Nanobody design against a DUF6915 domain-containing protein

Target, a bacterial DUF6915 domain-containing protein (possibly a single domain of it): MAHPYHHAVSSARTFGGQPEEYLPIHNWFDQTKAHLPDVRHRALLHSSFGIFLCEQVFGATLTLATGRQVPVRLIGEQHVREDMGGEIPTVQDWLGDLPLRPWMTRGAARLSEEGT

Starting nanobody (VHH): EVQLVESGGGLVQPGGSLRLSCAASGRTSSIAAMAWFRQAPGQEREFVAGIWSSGGYTLYADSVRGRFTNSRDNSKNTLYLQMNSLRAEDTAVYYCAASDNQYTPFLSMLRTKSYWGQGTLVTVSS

In silico complex, binder last:
């Protein structure tokens, strides 16, 4: 789990509590480093859809040791903005230029070509 | 599977100190986090201190910060809780917990599948 600690410090500064309470969420966003060797690993979770998934995994709020509840959506938005130059890319932003492949469609034996 | 065995509980005067140990055995390489919880009579189990295996980062409940120190001896797979300046309100059964899921927040160990010891009693008598 490389280097989510700076995000955790930012979360504690913004939402309270201690950085260590936020590590599971920030580690979760960066898990894709194990699957792609460069910054493109972020295409999988550093997006508005990734933030939605984060809420499905962790629930709507993170409860701090003090009892304070922090919206998981806000923690996820902070992580993505910090890694993506202040932006929250959409799935379309990441995947809109992805070439269509035969395996993406059912039953087709023909390869799709540009302009097909 | 992970087994956890706590030890070190006992009777101590207010202002005194105790050191709890939690020995982990079994598939200890899968442990992503360990934590101490405590339960006073008539109360729910509450978080005391936790430590992540990766990075060794520790978290303390506000009620114990500055008095308790959590540490882990990786060579012995043992978690320690050094408890100083003990107060009557620290009286509880202390439980060691472990999780093999690095995405489980410490407080969520109470509601998710986690490994637990049988507990060790700490009594602080006034």
């Amino acid at each position: 789990m490389a280097h989510p600690y700076h995000h955790a410090v930012s979360s504690a500064r913004t939402f309270g509590g201690q950085p260590e309470e936020y590590l599971p969420i920030h580690n979760w966003f960066d898990q894709t480093k194990a699957h792609l060797p460069d910054v493109r690993h972020r295409a999988l979770l550093h997006s508005s859809f990734g933030i939605f998934l984060c809420e499905q995994v962790f629930g709507a709020t993170l409860t701090l040791a003090t009892g304070r509840q922090v919206p998981v959506r806000l923690i996820g938005e902070q992580h993505v903005r910090e890694d993506m130059g202040g932006e929250i890319p959409t799935v379309q932003d990441w995947l809109g230029d992805l070439p269509l492949r035969p395996w993406m469609t059912r039953g087709a034996a023909r390869l799709s070509e540009e302009g097909t | 599977e992970v087994q956890l065995v706590e030890s070190g509980g006992g009777l101590v005067q207010p202002g005194g100190s105790l050191r709890l140990s939690c020995a982990a055995s079994g598939r200890t390489s899968s442990i992503a986090a360990m934590a101490w919880f405590r339960q006073a009579p008539g109360q729910e189990r509450e978080f005391v201190a936790g430590i992540w295996s990766s990075g060794g980062y520790t978290l303390y409940a506000d009620s114990v910060r500055g008095r308790f120190t959590n540490s882990r001896d990786n060579s012995k797979n043992t978690l320690y809780l050094q408890m100083n300046s003990l107060r009557a309100e620290d009286t509880a059964v202390y439980y060691c917990a472990a999780s093999d899921n690095q995405y489980t927040p410490f407080l969520s160990m109470l509601r998710t599948k986690s490994y637990w010891g049988q507990g060790t009693l700490v009594t602080v008598s006034s």

The site comprised a helical surface of the target, including Tyr5, Glu20, Glu21, Leu23, Pro24, Asn27, Trp28 and Phe58, together with the Leu62–Leu64 strand and loop residues Gln18, Ala65 and Thr66. The starting binder engaged it through CDR2 (Trp52, Tyr57, Leu59), framework Tyr60 and CDR3 (Tyr103, Pro105, Leu107). Numbering is sequential along each chain, without an antibody scheme.

All complexes were modelled, and the outcomes drawn from them are predictions rather than measurements. Each step was made on, and compared with, the working design, meaning the best one up to that point.

1. Tyr103→Phe, in CDR3, was predicted to be advantageous and entered the working design. Tyrosine had rested against target Asn27, Trp28 and Phe58; phenylalanine kept these neighbours and added Gln31. Removing the hydroxyl probably let the ring settle more comfortably into this partly aromatic patch.

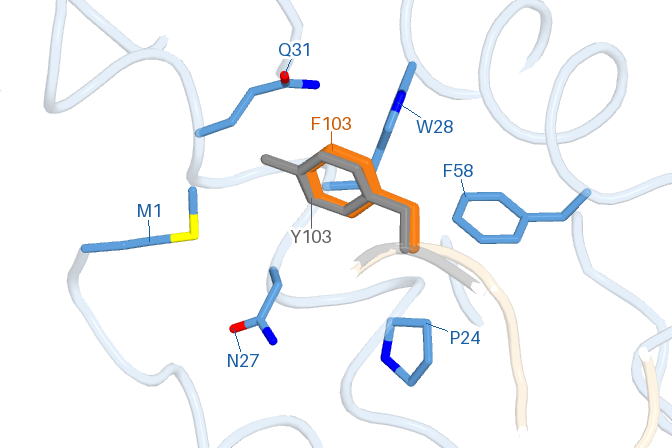
Tyr103→Phe is shown with the old side chain in gray, the new one in orange and target residues, including Asn27, Trp28, Gln31 and Phe58, in blue. Each close-up shows one of several predicted models, with close polar atoms joined by dashes; the discussion ignores those that don't recur across predictions.

2. Leu59→His, in CDR2, was predicted to be severely damaging and was dropped. Leucine had lain against target Gln18 and Glu21, whereas the variant could not be placed reliably on the target. These polar side chains have hydrocarbon stems, which may suit leucine better than a rigid, polar imidazole.

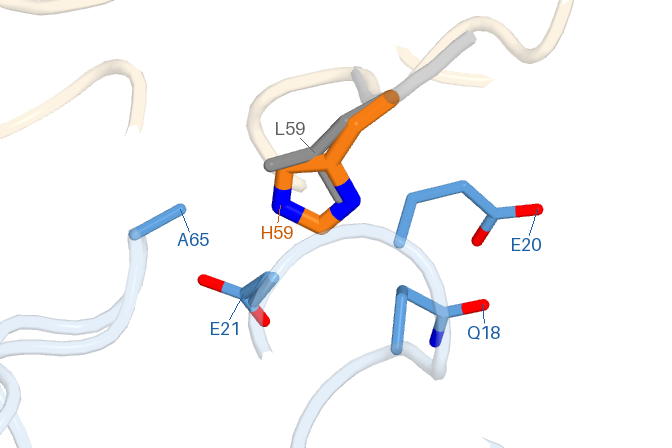
Leu59→His is overlaid on the earlier pose, near target Gln18, Glu20 and Glu21.

3. For Phe103→Thr, the predicted effect was very damaging, so phenylalanine stayed. No dependable model of the complex emerged. A short, branched, polar side chain presumably could not cover the surface that the ring had occupied on target Asn27, Trp28, Gln31 and Phe58.

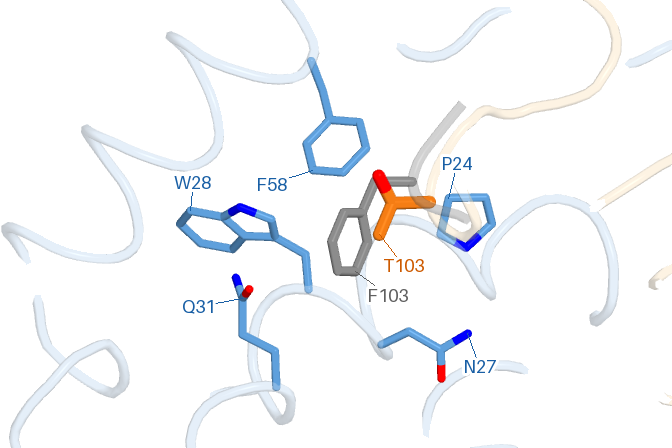
Phe103→Thr is overlaid on the earlier pose, beside target Asn27, Trp28, Gln31 and Phe58.

4. Phe103→Trp was also predicted to be highly damaging and was discarded. Its binding arrangement was uncertain. Aromatic character alone was apparently insufficient, and the larger indole may not have fitted beside target Trp28 and Phe58.

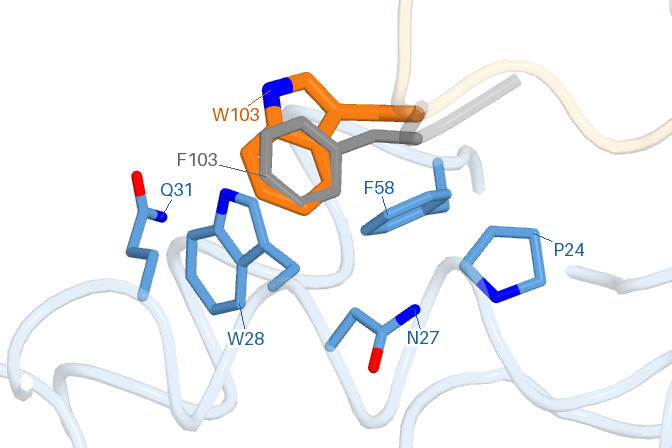
Phe103→Trp appears with target Pro24, Asn27, Trp28, Gln31 and Phe58.

5. Trp52→Phe and Gly55→Thr, made together in CDR2, were predicted to be severely damaging, and neither was kept. Trp52 had hydrogen-bonded to the backbone of target Glu20 and leaned on Leu23 and Pro24, while binder Gly55 had no consistent contact. The variant gave no trustworthy complex. Phenylalanine cannot donate that bond, and threonine restricts a loop more than glycine does, so either change could have been responsible.

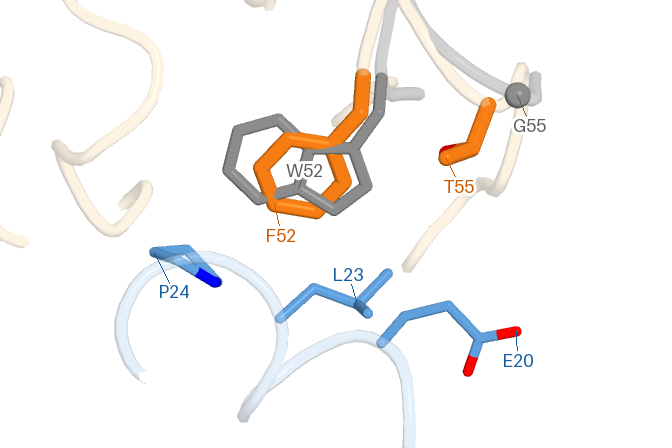
Trp52→Phe and Gly55→Thr are drawn with target Glu20, Leu23 and Pro24.

6. Tyr57→Pro, in CDR2, was very damaging by prediction and was set aside. Tyrosine had covered target Tyr5, Glu20 and Leu23; with proline, the binder's position was unresolved. Loss of the broad ring, strain in the backbone or both could explain this.

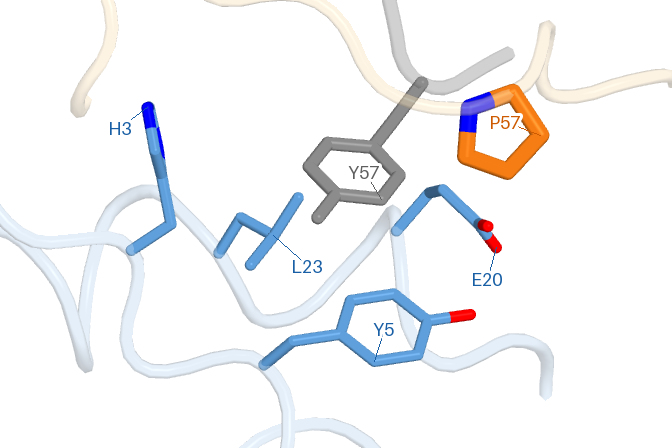
Tyr57→Pro is overlaid on the earlier pose, near target Tyr5, Glu20 and Leu23.

7. Phe106→Leu, in CDR3, was predicted to be tolerated, with no clear gain, so the working design stood. Neither side chain touched the target consistently. Elsewhere, binder Arg65 gained a hydrogen bond to target Gln18, without evident net benefit.

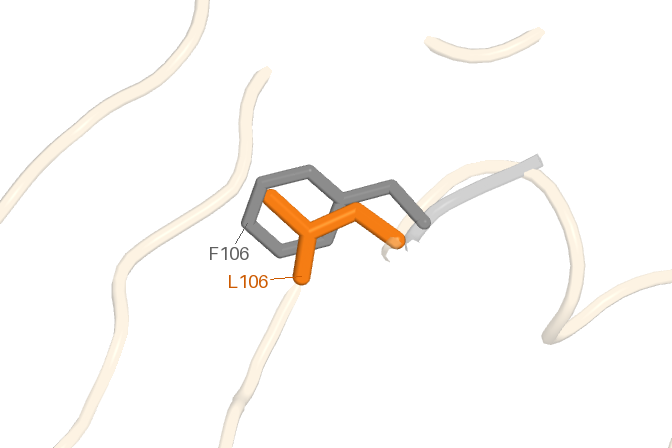
Phe106→Leu is shown with no target residue near enough to draw.

8. Pro105→Phe, in CDR3, was predicted to be damaging and was not adopted. Proline had sat against target Pro24 and Leu62, and phenylalanine reached Ile25 and Phe58 as well. However, binder Trp52 lost its hydrogen bond to target Glu20, and binder Tyr57 lost contact with the same residue, although binder Leu59 gained it. The extra bulk in CDR3 may have unseated CDR2.

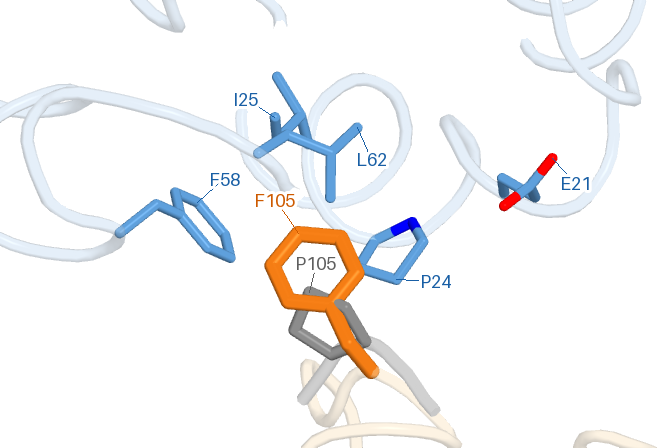
Pro105→Phe appears among target Pro24, Ile25, Phe58 and Leu62.

9. Thr58→Met in CDR2 with Thr104→Trp in CDR3 was predicted to be highly damaging, and both were dropped. The threonines had only grazed target Glu20 and Pro24, respectively, and the variant had no reliable placement. Larger residues may have crowded the interface, but their effects could not be separated.

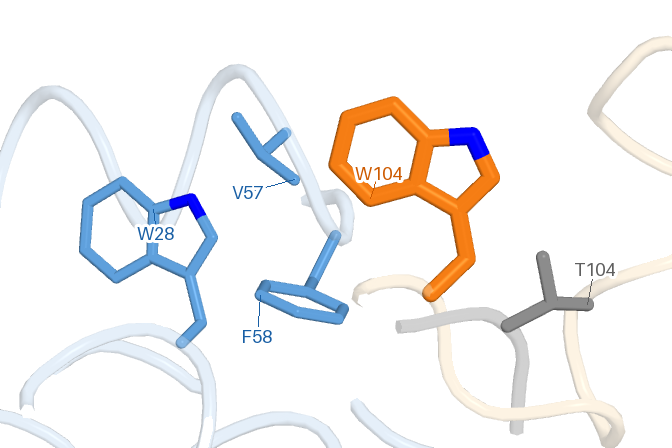
Thr104→Trp is drawn with target Trp28, Val57 and Phe58.

10. Phe103→Leu was predicted to be severely damaging, leaving phenylalanine in place. The complex could not be modelled with certainty. Given the tyrosine, threonine and tryptophan results, the patch around target Trp28 and Phe58 seemed to prefer a flat, nonpolar ring of phenyl size, with hydrophobicity alone falling short.

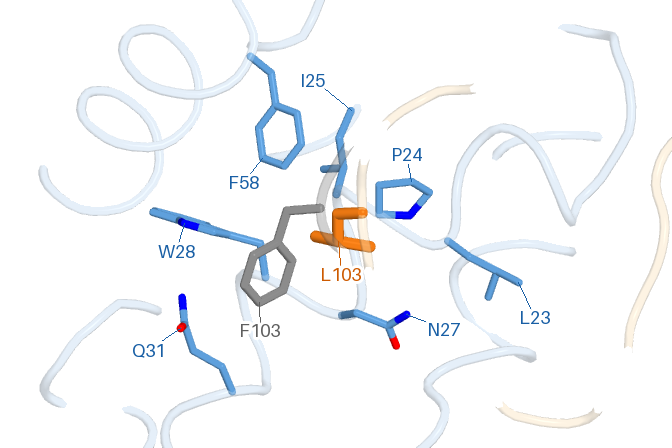
Phe103→Leu is overlaid on the earlier pose, beside target Asn27, Trp28, Gln31 and Phe58.

11. Leu59→Ala in CDR2 and Leu107→Phe in CDR3 were jointly predicted to be very damaging and were discarded. Leu59 had met target Gln18 and Glu21, and binder Leu107 had met target Ala65; the new contacts could not be established. Lost packing at one position and excess bulk at the other were both plausible causes.

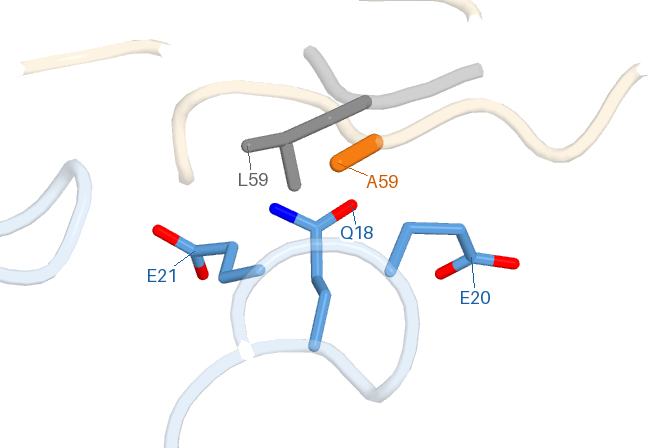
Leu59→Ala is shown near target Gln18, Glu20 and Glu21.

12. Ser54→Ala, in CDR2, was predicted to be neutral and was not carried forward. Serine had hydrogen-bonded to target His3, while alanine made no lasting contact. That bond therefore seemed to contribute little, perhaps because water could satisfy the same groups.

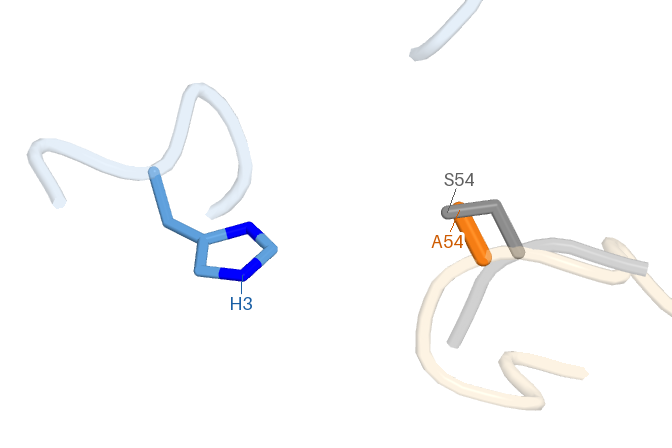
Ser54→Ala appears beside target His3.

13. Tyr57→Phe was predicted to be damaging, and tyrosine was retained. Both rings lay against target Tyr5, Glu20 and Leu23, so the contacts did not explain the difference. The hydroxyl may have suited the partly polar surroundings here, in contrast to binder position 103.

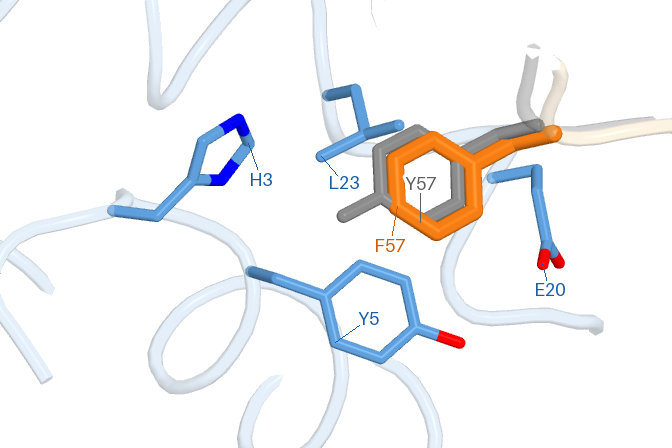
Tyr57→Phe is drawn with target His3, Tyr5, Glu20 and Leu23.

14. Trp52→Tyr in CDR2 with Leu107→Val in CDR3 was predicted to be advantageous, and both joined the working design. Tyr52 stayed against target Leu23 and Pro24, although this model lacked the hydrogen bond to Glu20. Binder Val107 touched target Thr63, where leucine had touched Ala65. The smaller side chains may have eased the fit, but neither change was tested alone.

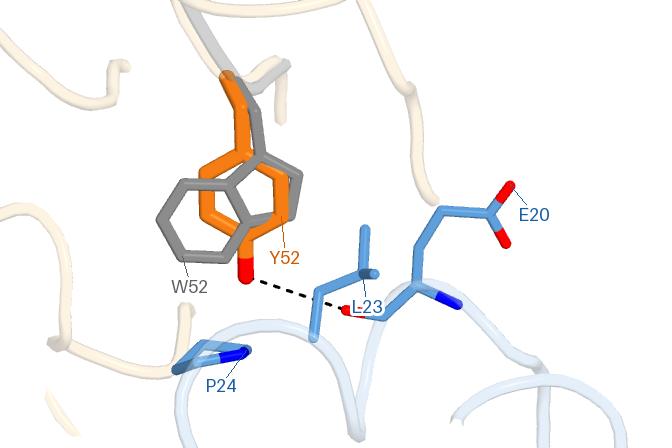
Trp52→Tyr is shown with target Glu20, Leu23 and Pro24.

15. Combining Tyr57→Ala with Phe103→Trp was predicted to be severely damaging, so the working design was unchanged. Tyr57 had covered target Tyr5, Glu20 and Leu23, and binder Phe103 the patch around target Trp28. No credible complex was obtained. Tryptophan alone had fared badly in step 4, so the alanine's share remained unknown.

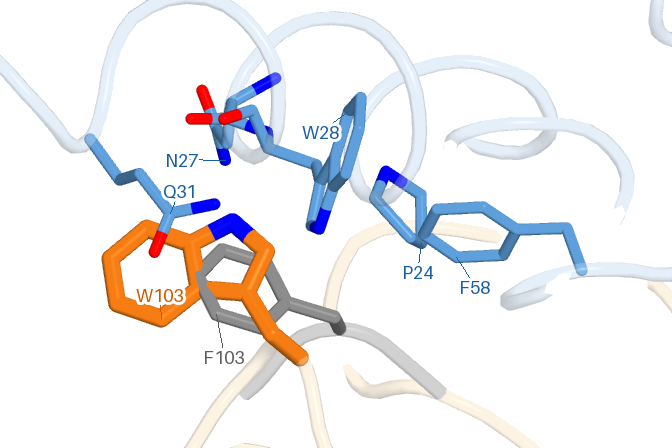
Phe103→Trp appears beside target Asn27, Trp28, Gln31 and Phe58.

16. For Thr58→Ser, in CDR2, the predicted effect was damaging, and threonine stayed. Both residues merely brushed target Glu20, leaving no explanation in the contacts. Threonine's branched side chain may have helped hold the backbone between binder Tyr57 and Leu59.

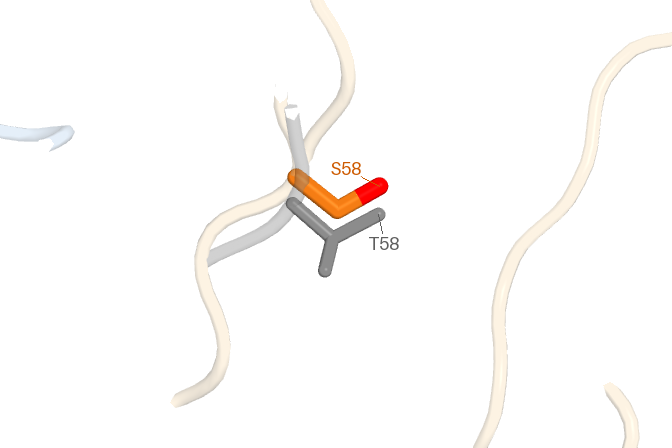
Thr58→Ser is shown with no target residue within drawing distance.

17. Phe106→Leu, repeated on the current working design, was predicted to be advantageous and was kept. The position still had no consistent target contact, but neighbouring binder Val107 gained contacts with target Leu64 and Ala65. Since the same change had been neutral in step 7, its benefit was probably indirect and depended on one or both changes from step 14.

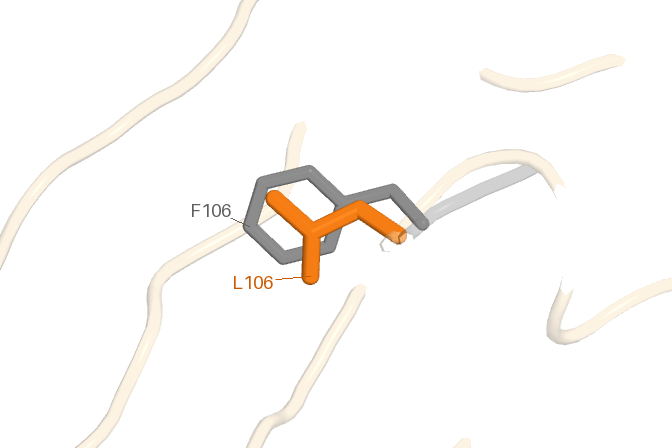
Phe106→Leu is drawn without target residues, none being close enough.

The design from step 17 was the best overall: EVQLVESGGGLVQPGGSLRLSCAASGRTSSIAAMAWFRQAPGQEREFVAGIYSSGGYTLYADSVRGRFTNSRDNSKNTLYLQMNSLRAEDTAVYYCAASDNQFTPLVSMLRTKSYWGQGTLVTVSS

It carried Trp52→Tyr, Tyr103→Phe, Phe106→Leu and Leu107→Val, and was predicted to be far better than the starting nanobody. In its confidently modelled interface, binder Tyr52 did hydrogen-bond to the backbone of target Glu20. In the binder's framework, Phe47 met target Ala65, and the backbone of binder Tyr60 kept its original hydrogen bond to target Gln18.

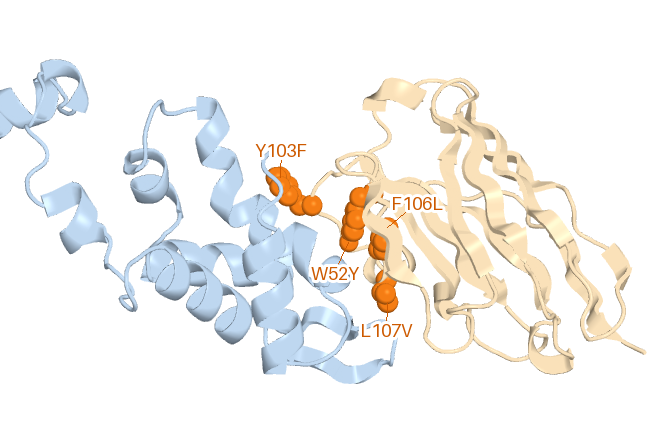
The final complex is shown with the target in pale blue, the binder in pale orange and the side chains that differ from the start as orange spheres.

Against this target, the predictions favored closely sized side chains in both binder loops. CDR3 did best with phenylalanine at 103 against target Asn27, Trp28, Gln31 and Phe58, and a compact proline at 105 against target Pro24, Phe58 and Leu62. Valine at 107, next to leucine at 106, suited target Leu64 and Ala65. CDR2 did best with an aromatic hydrogen-bond donor at 52 over target Leu23 and Pro24, tyrosine at 57 by target Tyr5, threonine at 58, and leucine at 59 along target Gln18 and Glu21. The predictions disfavored a larger or nonaromatic residue at binder position 103, a bulky ring at 105, histidine at 59, serine at 58, and proline or phenylalanine at 57.